A binding site built mostly from loops poses an awkward chemical problem. On the thioredoxin of Haloquadratum walsbyi, the site mixes a bulky tryptophan and other greasy side chains with polar residues and exposed backbone, so a partner has to cover nonpolar surface while replacing the hydrogen bonds that water would otherwise supply. All structures and binding effects described here were predicted by computer, and none was measured in a laboratory.

The target sequence: MTVKLLDFYADWCGPCKTQDPILDELESDYNEVAFEKIDVDSKQDIANQYEVRSLPTVVIENDDGVVDRFIGVTQREDIETAIQQAL

The starting design, a 74-residue minibinder: SSFDDERDKIYDEMFDLKRQYPDATADIDETDDTLTATFTFPDGSVITFTLTRERDDNGALFADLNVVFRLRDQ

Predicted structure:
Amino acid sequence: MTVKLLDFYADWCGPCKTQDPILDELESDYNEVAFEKIDVDSKQDIANQYEVRSLPTVVIENDDGVVDRFIGVTQREDIETAIQQAL
Amino acid sequence: SSFDDERDKIYDEMFDLKRQYPDATADIDETDDTLTATFTFPDGSVITFTLTRERDDNGALFADLNVVFRLRDQ
């Protein structure tokens, strides 16, 4: 399975800054997962495609589609479980 | 919840404002029970949304939304 983690953020989103170090740590640990940061101000079409309504939003997908979605600051344990399910 | 619904509406409004005024200053911050969103228009006017998670007399959770619009100082 090809796994992506989509990190939807904006520079004006304070809670996104709390999410950042959690995702950075996961990116270090999961070289086989493609981490993509999506700035919703510049990539509005992608944010609309994934129906992102608030920030931060993390989407995990594989070859079969979206595996999980997390709205608001999400702890490593929950995101890591979804990554492992998607692999 | 009514807080989550109002949170989504505030984000929708902030997305729309940033689309209309891409270079304008925007900020959302969230603490334990309060979300504060601030948008500064090009003319210097400011709109501030403050959403607070509260409990009524029965202990039920509800959302209190306060919106303040301040005209620029001229």

In the starting model, the binder's first helix carried Arg7, Asp8, Tyr11, Met14, Phe15 and Lys18 along the target's Trp12, Val40 and the loop from Arg53 to Leu55. Ala26 and Ile28, on the binder's first strand, also met the target's Trp12. Each trial made one substitution in the baseline, the best design up to that point.

The first trial, Y11F, was computed to be strongly unfavorable. The binder's Tyr11 had rested against the target's Trp12, Ser54 and Leu55 and hydrogen-bonded to the Leu55 backbone. With phenylalanine, the complex could not be modelled reliably. The two side chains differ only by a hydroxyl, which suggests that this group helped anchor the helix.

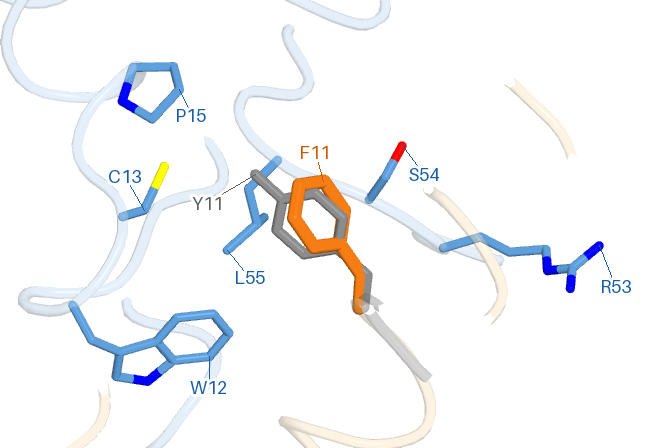
Y11F laid onto the earlier pose near target Trp12, Ser54 and Leu55, with the old side chain gray, the new one orange and target residues blue. In every panel, a dashed line is a polar contact in that particular model; the text follows the consensus of the predictions, so the two can differ.

A26S was expected to reduce affinity sharply. The methyl group of the binder's Ala26 had touched the target's Trp12, and the serine variant yielded no trustworthy binding arrangement. Even a hydroxyl may have been too much to fit beside the indole ring.

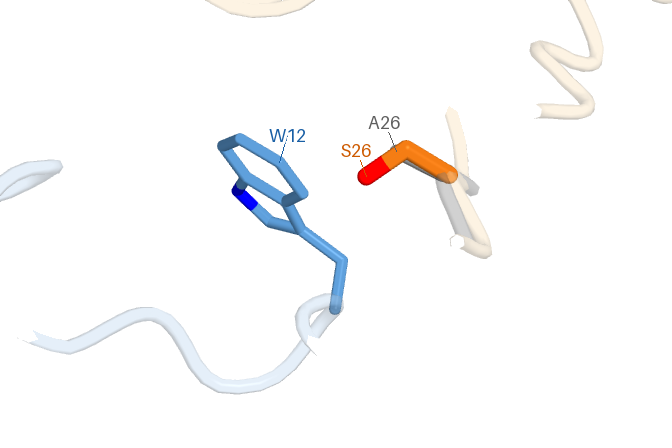
A26S laid onto the earlier pose beside target Trp12.

D12W, in the binder's first helix, was computed to be highly favorable and became the baseline. The old aspartate and the new tryptophan each only grazed the target's Arg53, so the contacts did not explain the gain. Aspartate is a poor helix former, and removing it may have steadied the helix.

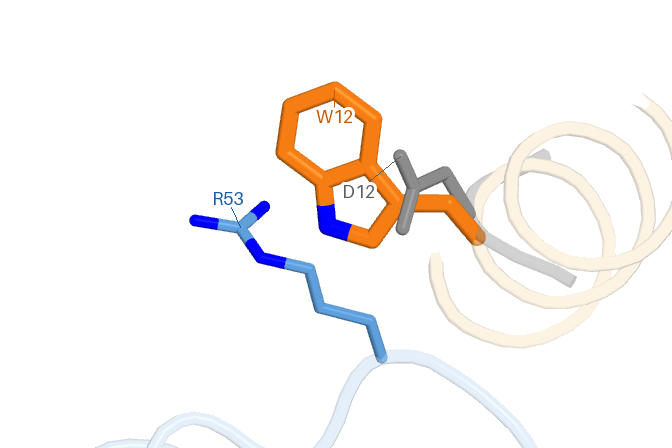
D12W near target Arg53.

Next came I28V, which was expected to enhance affinity and was carried forward alongside D12W. Like isoleucine, the binder's Val28 lay against the target's Trp12 and made backbone hydrogen bonds with Trp12 and Gly14. Valine keeps the branched shape that suits a strand, and being one carbon smaller, it perhaps fitted more comfortably.

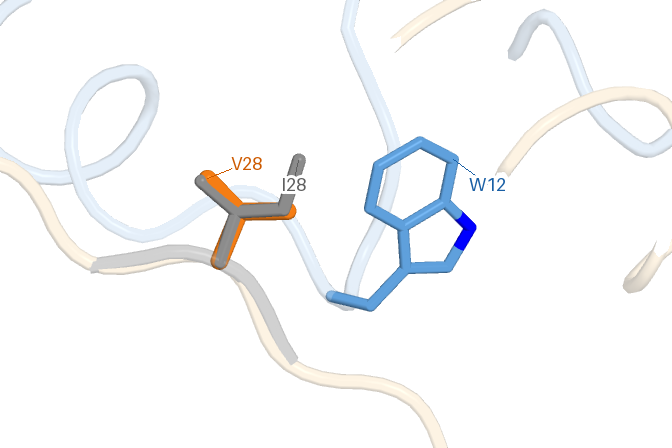
I28V beside target Trp12.

A large reduction in affinity was expected from R7I, and the baseline stood. The binder's Arg7 had hydrogen-bonded to the target's Ser54 and to the backbone of Leu55, whereas isoleucine merely brushed Ser54. A hydrocarbon side chain has no donors to offer that loop.

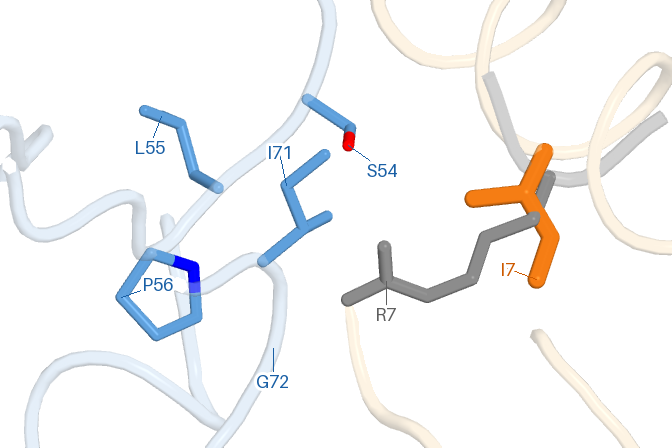
R7I near target Ser54, Leu55 and Pro56.

R19I was computed to be unfavorable. In the baseline, the binder's Arg19 leaned on the target's Gln44, and isoleucine did too. With the contact preserved, the cause was unclear, though a long, charged side chain may be better suited to this polar neighbor.

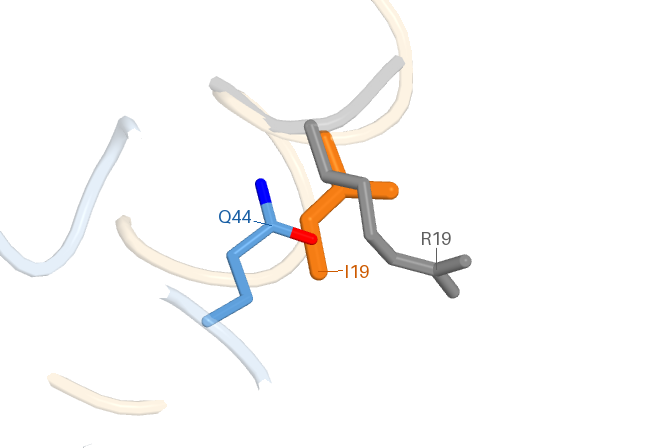
R19I beside target Gln44.

R7L was expected to reduce affinity greatly, and it left the binder's placement uncertain. Leucine sits more easily in a helix than isoleucine, but it is equally unable to reproduce arginine's hydrogen bonds to the target's Ser54 and Leu55. That made lost polar chemistry the likelier explanation for both results.

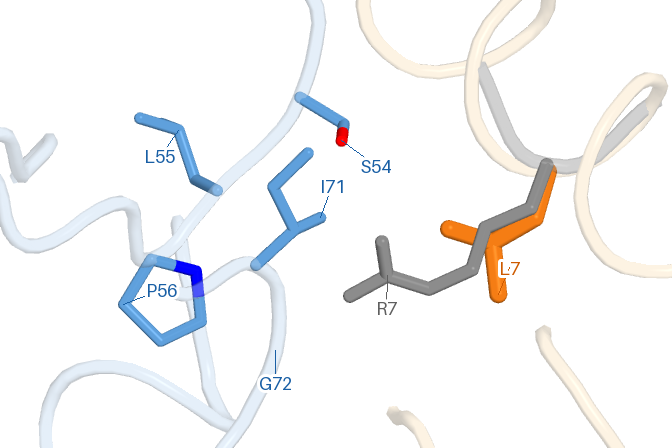
R7L laid onto the earlier pose near target Ser54, Leu55 and Pro56.

For F15T, the computed effect was unfavorable. The ring of the binder's Phe15 had nestled among the target's Trp12, Val40, Arg53, Ser54 and Leu55, while threonine only skimmed Trp12, Val40 and Asp41. The binder's Asp8 gained contact with Arg53, but that apparently could not make up for the space left unfilled.

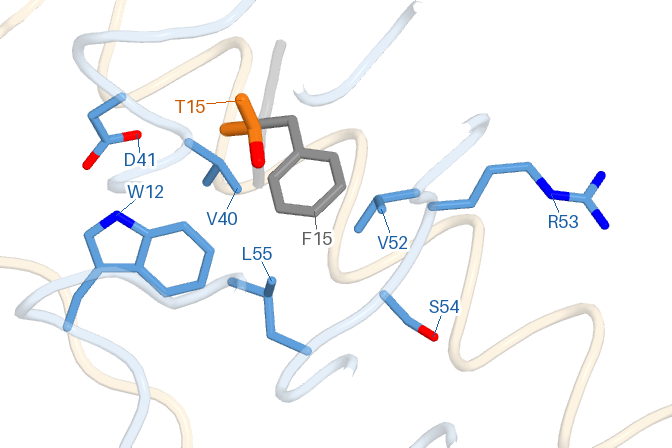
F15T among target Trp12, Val40, Asp41, Arg53 and Leu55.

E30A, on the binder's first strand, was expected to reduce affinity. Glu30 had lain against the target's Pro15, which alanine scarcely reached. The binder's Arg7 also lost its hydrogen bonds to Ser54 and Leu55, hinting that position 30 influenced how the neighboring helix met the target.

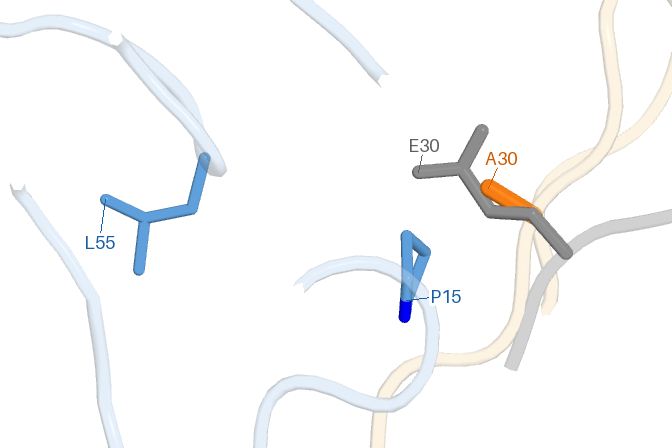
E30A near target Pro15 and Leu55.

The substitution R19H was computed to be unfavorable. Histidine kept the contact with the target's Gln44 and added a hydrogen bond to it, so an extra bond did not guarantee a better design. Arginine's length or charge may have mattered, since both isoleucine and histidine are shorter and largely uncharged.

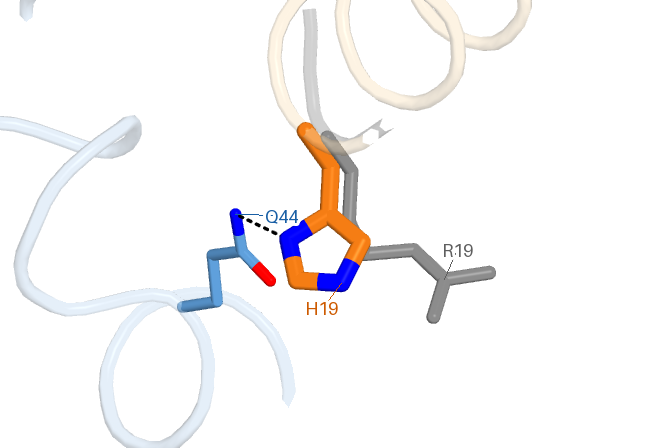
R19H beside target Gln44.

Y11L was expected to reduce affinity severely, and no dependable model of the complex emerged. Leucine offers neither the ring that tyrosine set against the target's Trp12, Ser54 and Leu55 nor its hydroxyl. Together with Y11F, this suggested that nonpolar bulk alone was insufficient here.

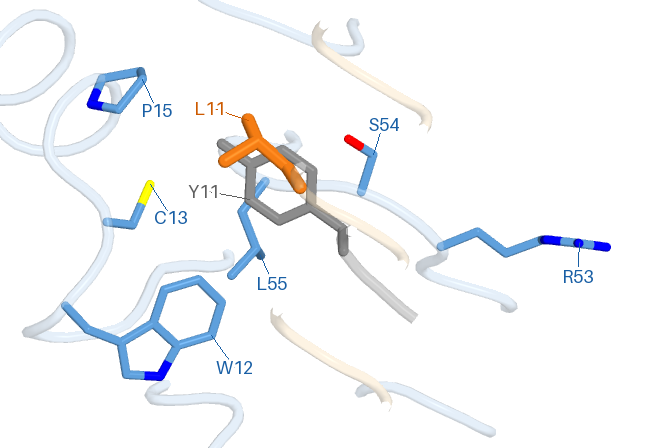
Y11L near target Trp12, Ser54 and Leu55.

A26L was computed to be very unfavorable. Leucine still touched the target's Trp12, as alanine had, so no lost contact accounted for the result. The larger side chain probably crowded a spot where the strand ran close to the indole.

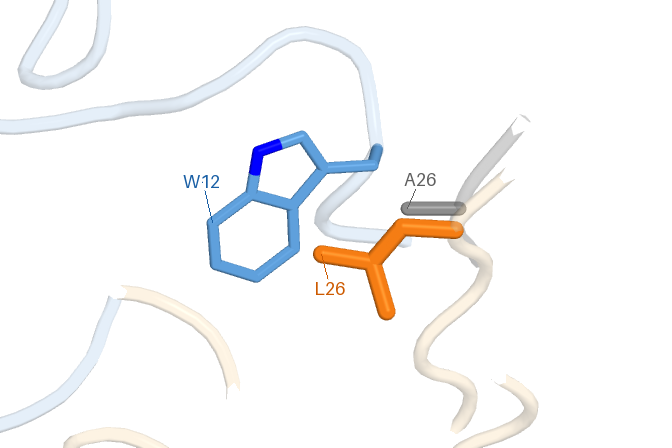
A26L beside target Trp12.

With E30G, affinity was expected to fall steeply. As with alanine, contact with the target's Pro15 faded and the binder's Arg7 let go of Ser54 and Leu55. Glycine also makes a strand more flexible, which could explain the heavier penalty.

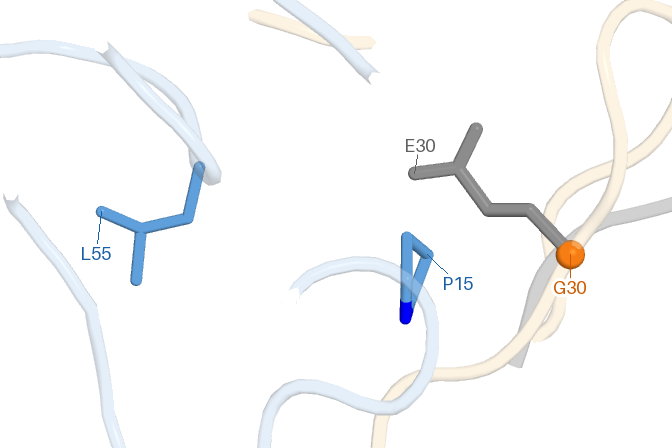
E30G near target Pro15 and Leu55.

W12M, replacing the binder tryptophan introduced earlier, was expected to enhance affinity and joined I28V in the new baseline. That tryptophan had by now settled against the target's Arg53. Methionine held the same contact, and the binder's Asp8 also came to lie against Arg53. A flexible side chain that favors helices may have given the arginine more room to approach.

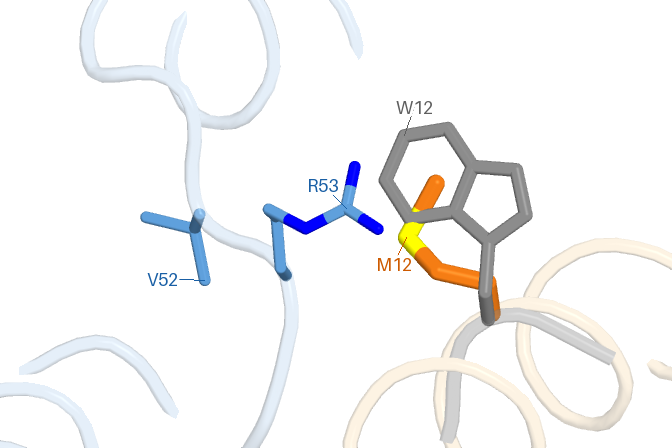
W12M near target Val52 and Arg53.

E30F was computed to be roughly neutral and was not kept. Phenylalanine made only glancing contact with the target's Pro15, and the binder's Arg7 lost its hydrogen bond to the Leu55 backbone while keeping the one to Ser54. A negative charge thus seemed dispensable at position 30, provided the side chain was substantial.

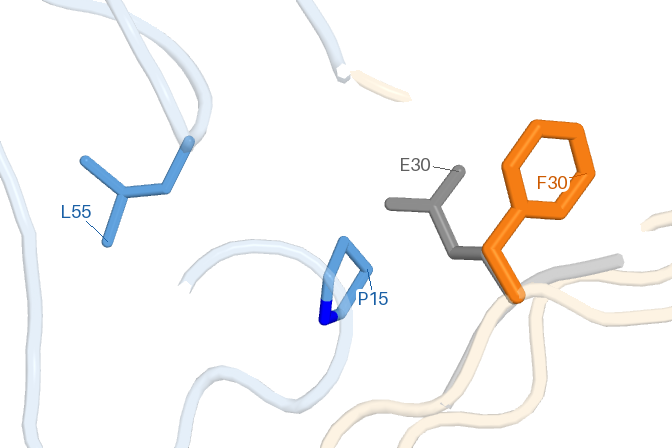
E30F near target Pro15 and Leu55.

M14F was expected to leave affinity about unchanged, so the binder kept Met14. Both side chains sat against the target's Trp12, and the variant gained a hydrogen bond from the binder's Arg19 to Gln44 without a net benefit. Either nonpolar shape appeared able to cover this part of the indole.

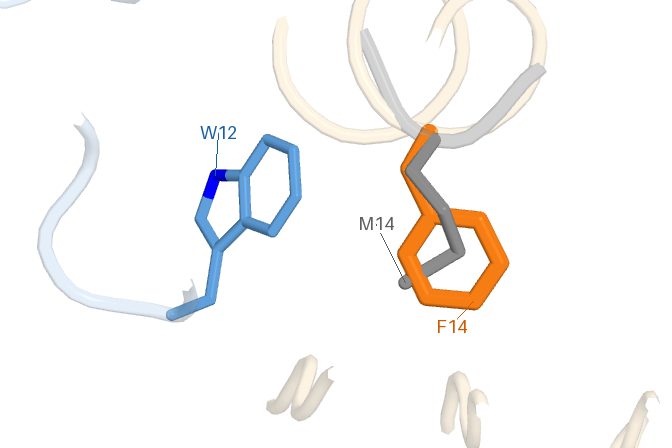
M14F beside target Trp12.

A26W was computed to be strongly unfavorable. Where alanine had fitted against the target's Trp12, tryptophan left the binding mode in doubt. Serine, leucine and tryptophan differ widely in chemistry but are all larger than alanine, pointing to a shortage of space.

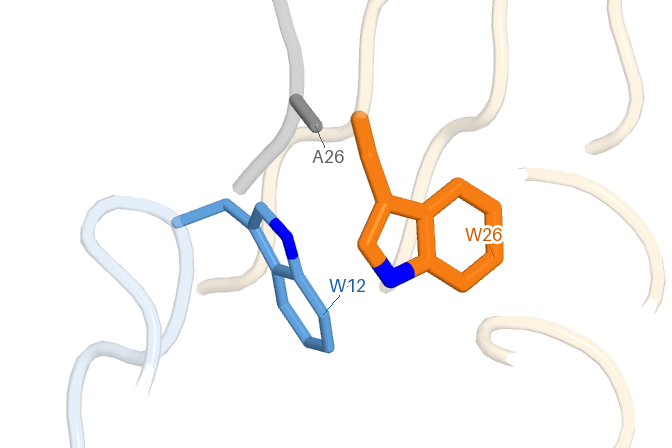
A26W laid onto the earlier pose beside target Trp12.

The best design overall carried D12M and I28V relative to the start, and it was expected to enhance affinity greatly. Its interface was modelled with confidence and included a salt bridge between the binder's Asp8 and the target's Arg53.

The final sequence: SSFDDERDKIYMEMFDLKRQYPDATADVDETDDTLTATFTFPDGSVITFTLTRERDDNGALFADLNVVFRLRDQ

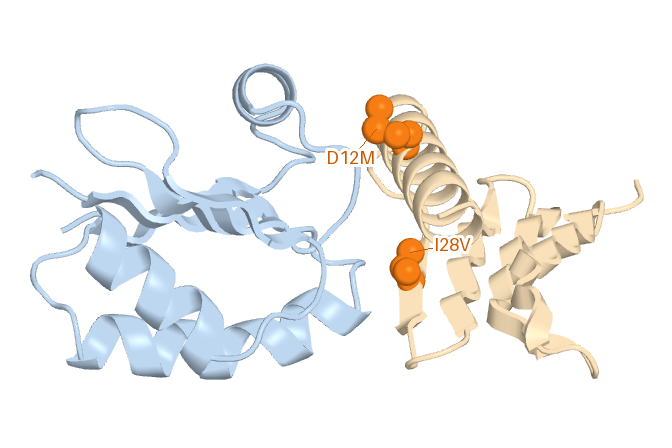
The final complex, with the target pale blue, the binder pale orange and the side chains changed by D12M and I28V as orange spheres.

The predictions favored a binder that surrounded the target's Trp12 with closely fitted side chains while satisfying the Ser54 and Leu55 loop with hydrogen bonds. On the binder's helix, that meant arginine at 7, tyrosine with its hydroxyl at 11, a large ring at 15, and methionine or phenylalanine at 14. Methionine at 12 was preferred beside the target's Arg53, and arginine at 19 beside Gln44. On the strand, the predictions favored alanine at 26, valine at 28 with its backbone paired to the target, and a sizeable residue at 30. They argued against purely nonpolar replacements at 7 or 11, enlarging 26, shrinking 15 or 30, and leaving aspartate at 12.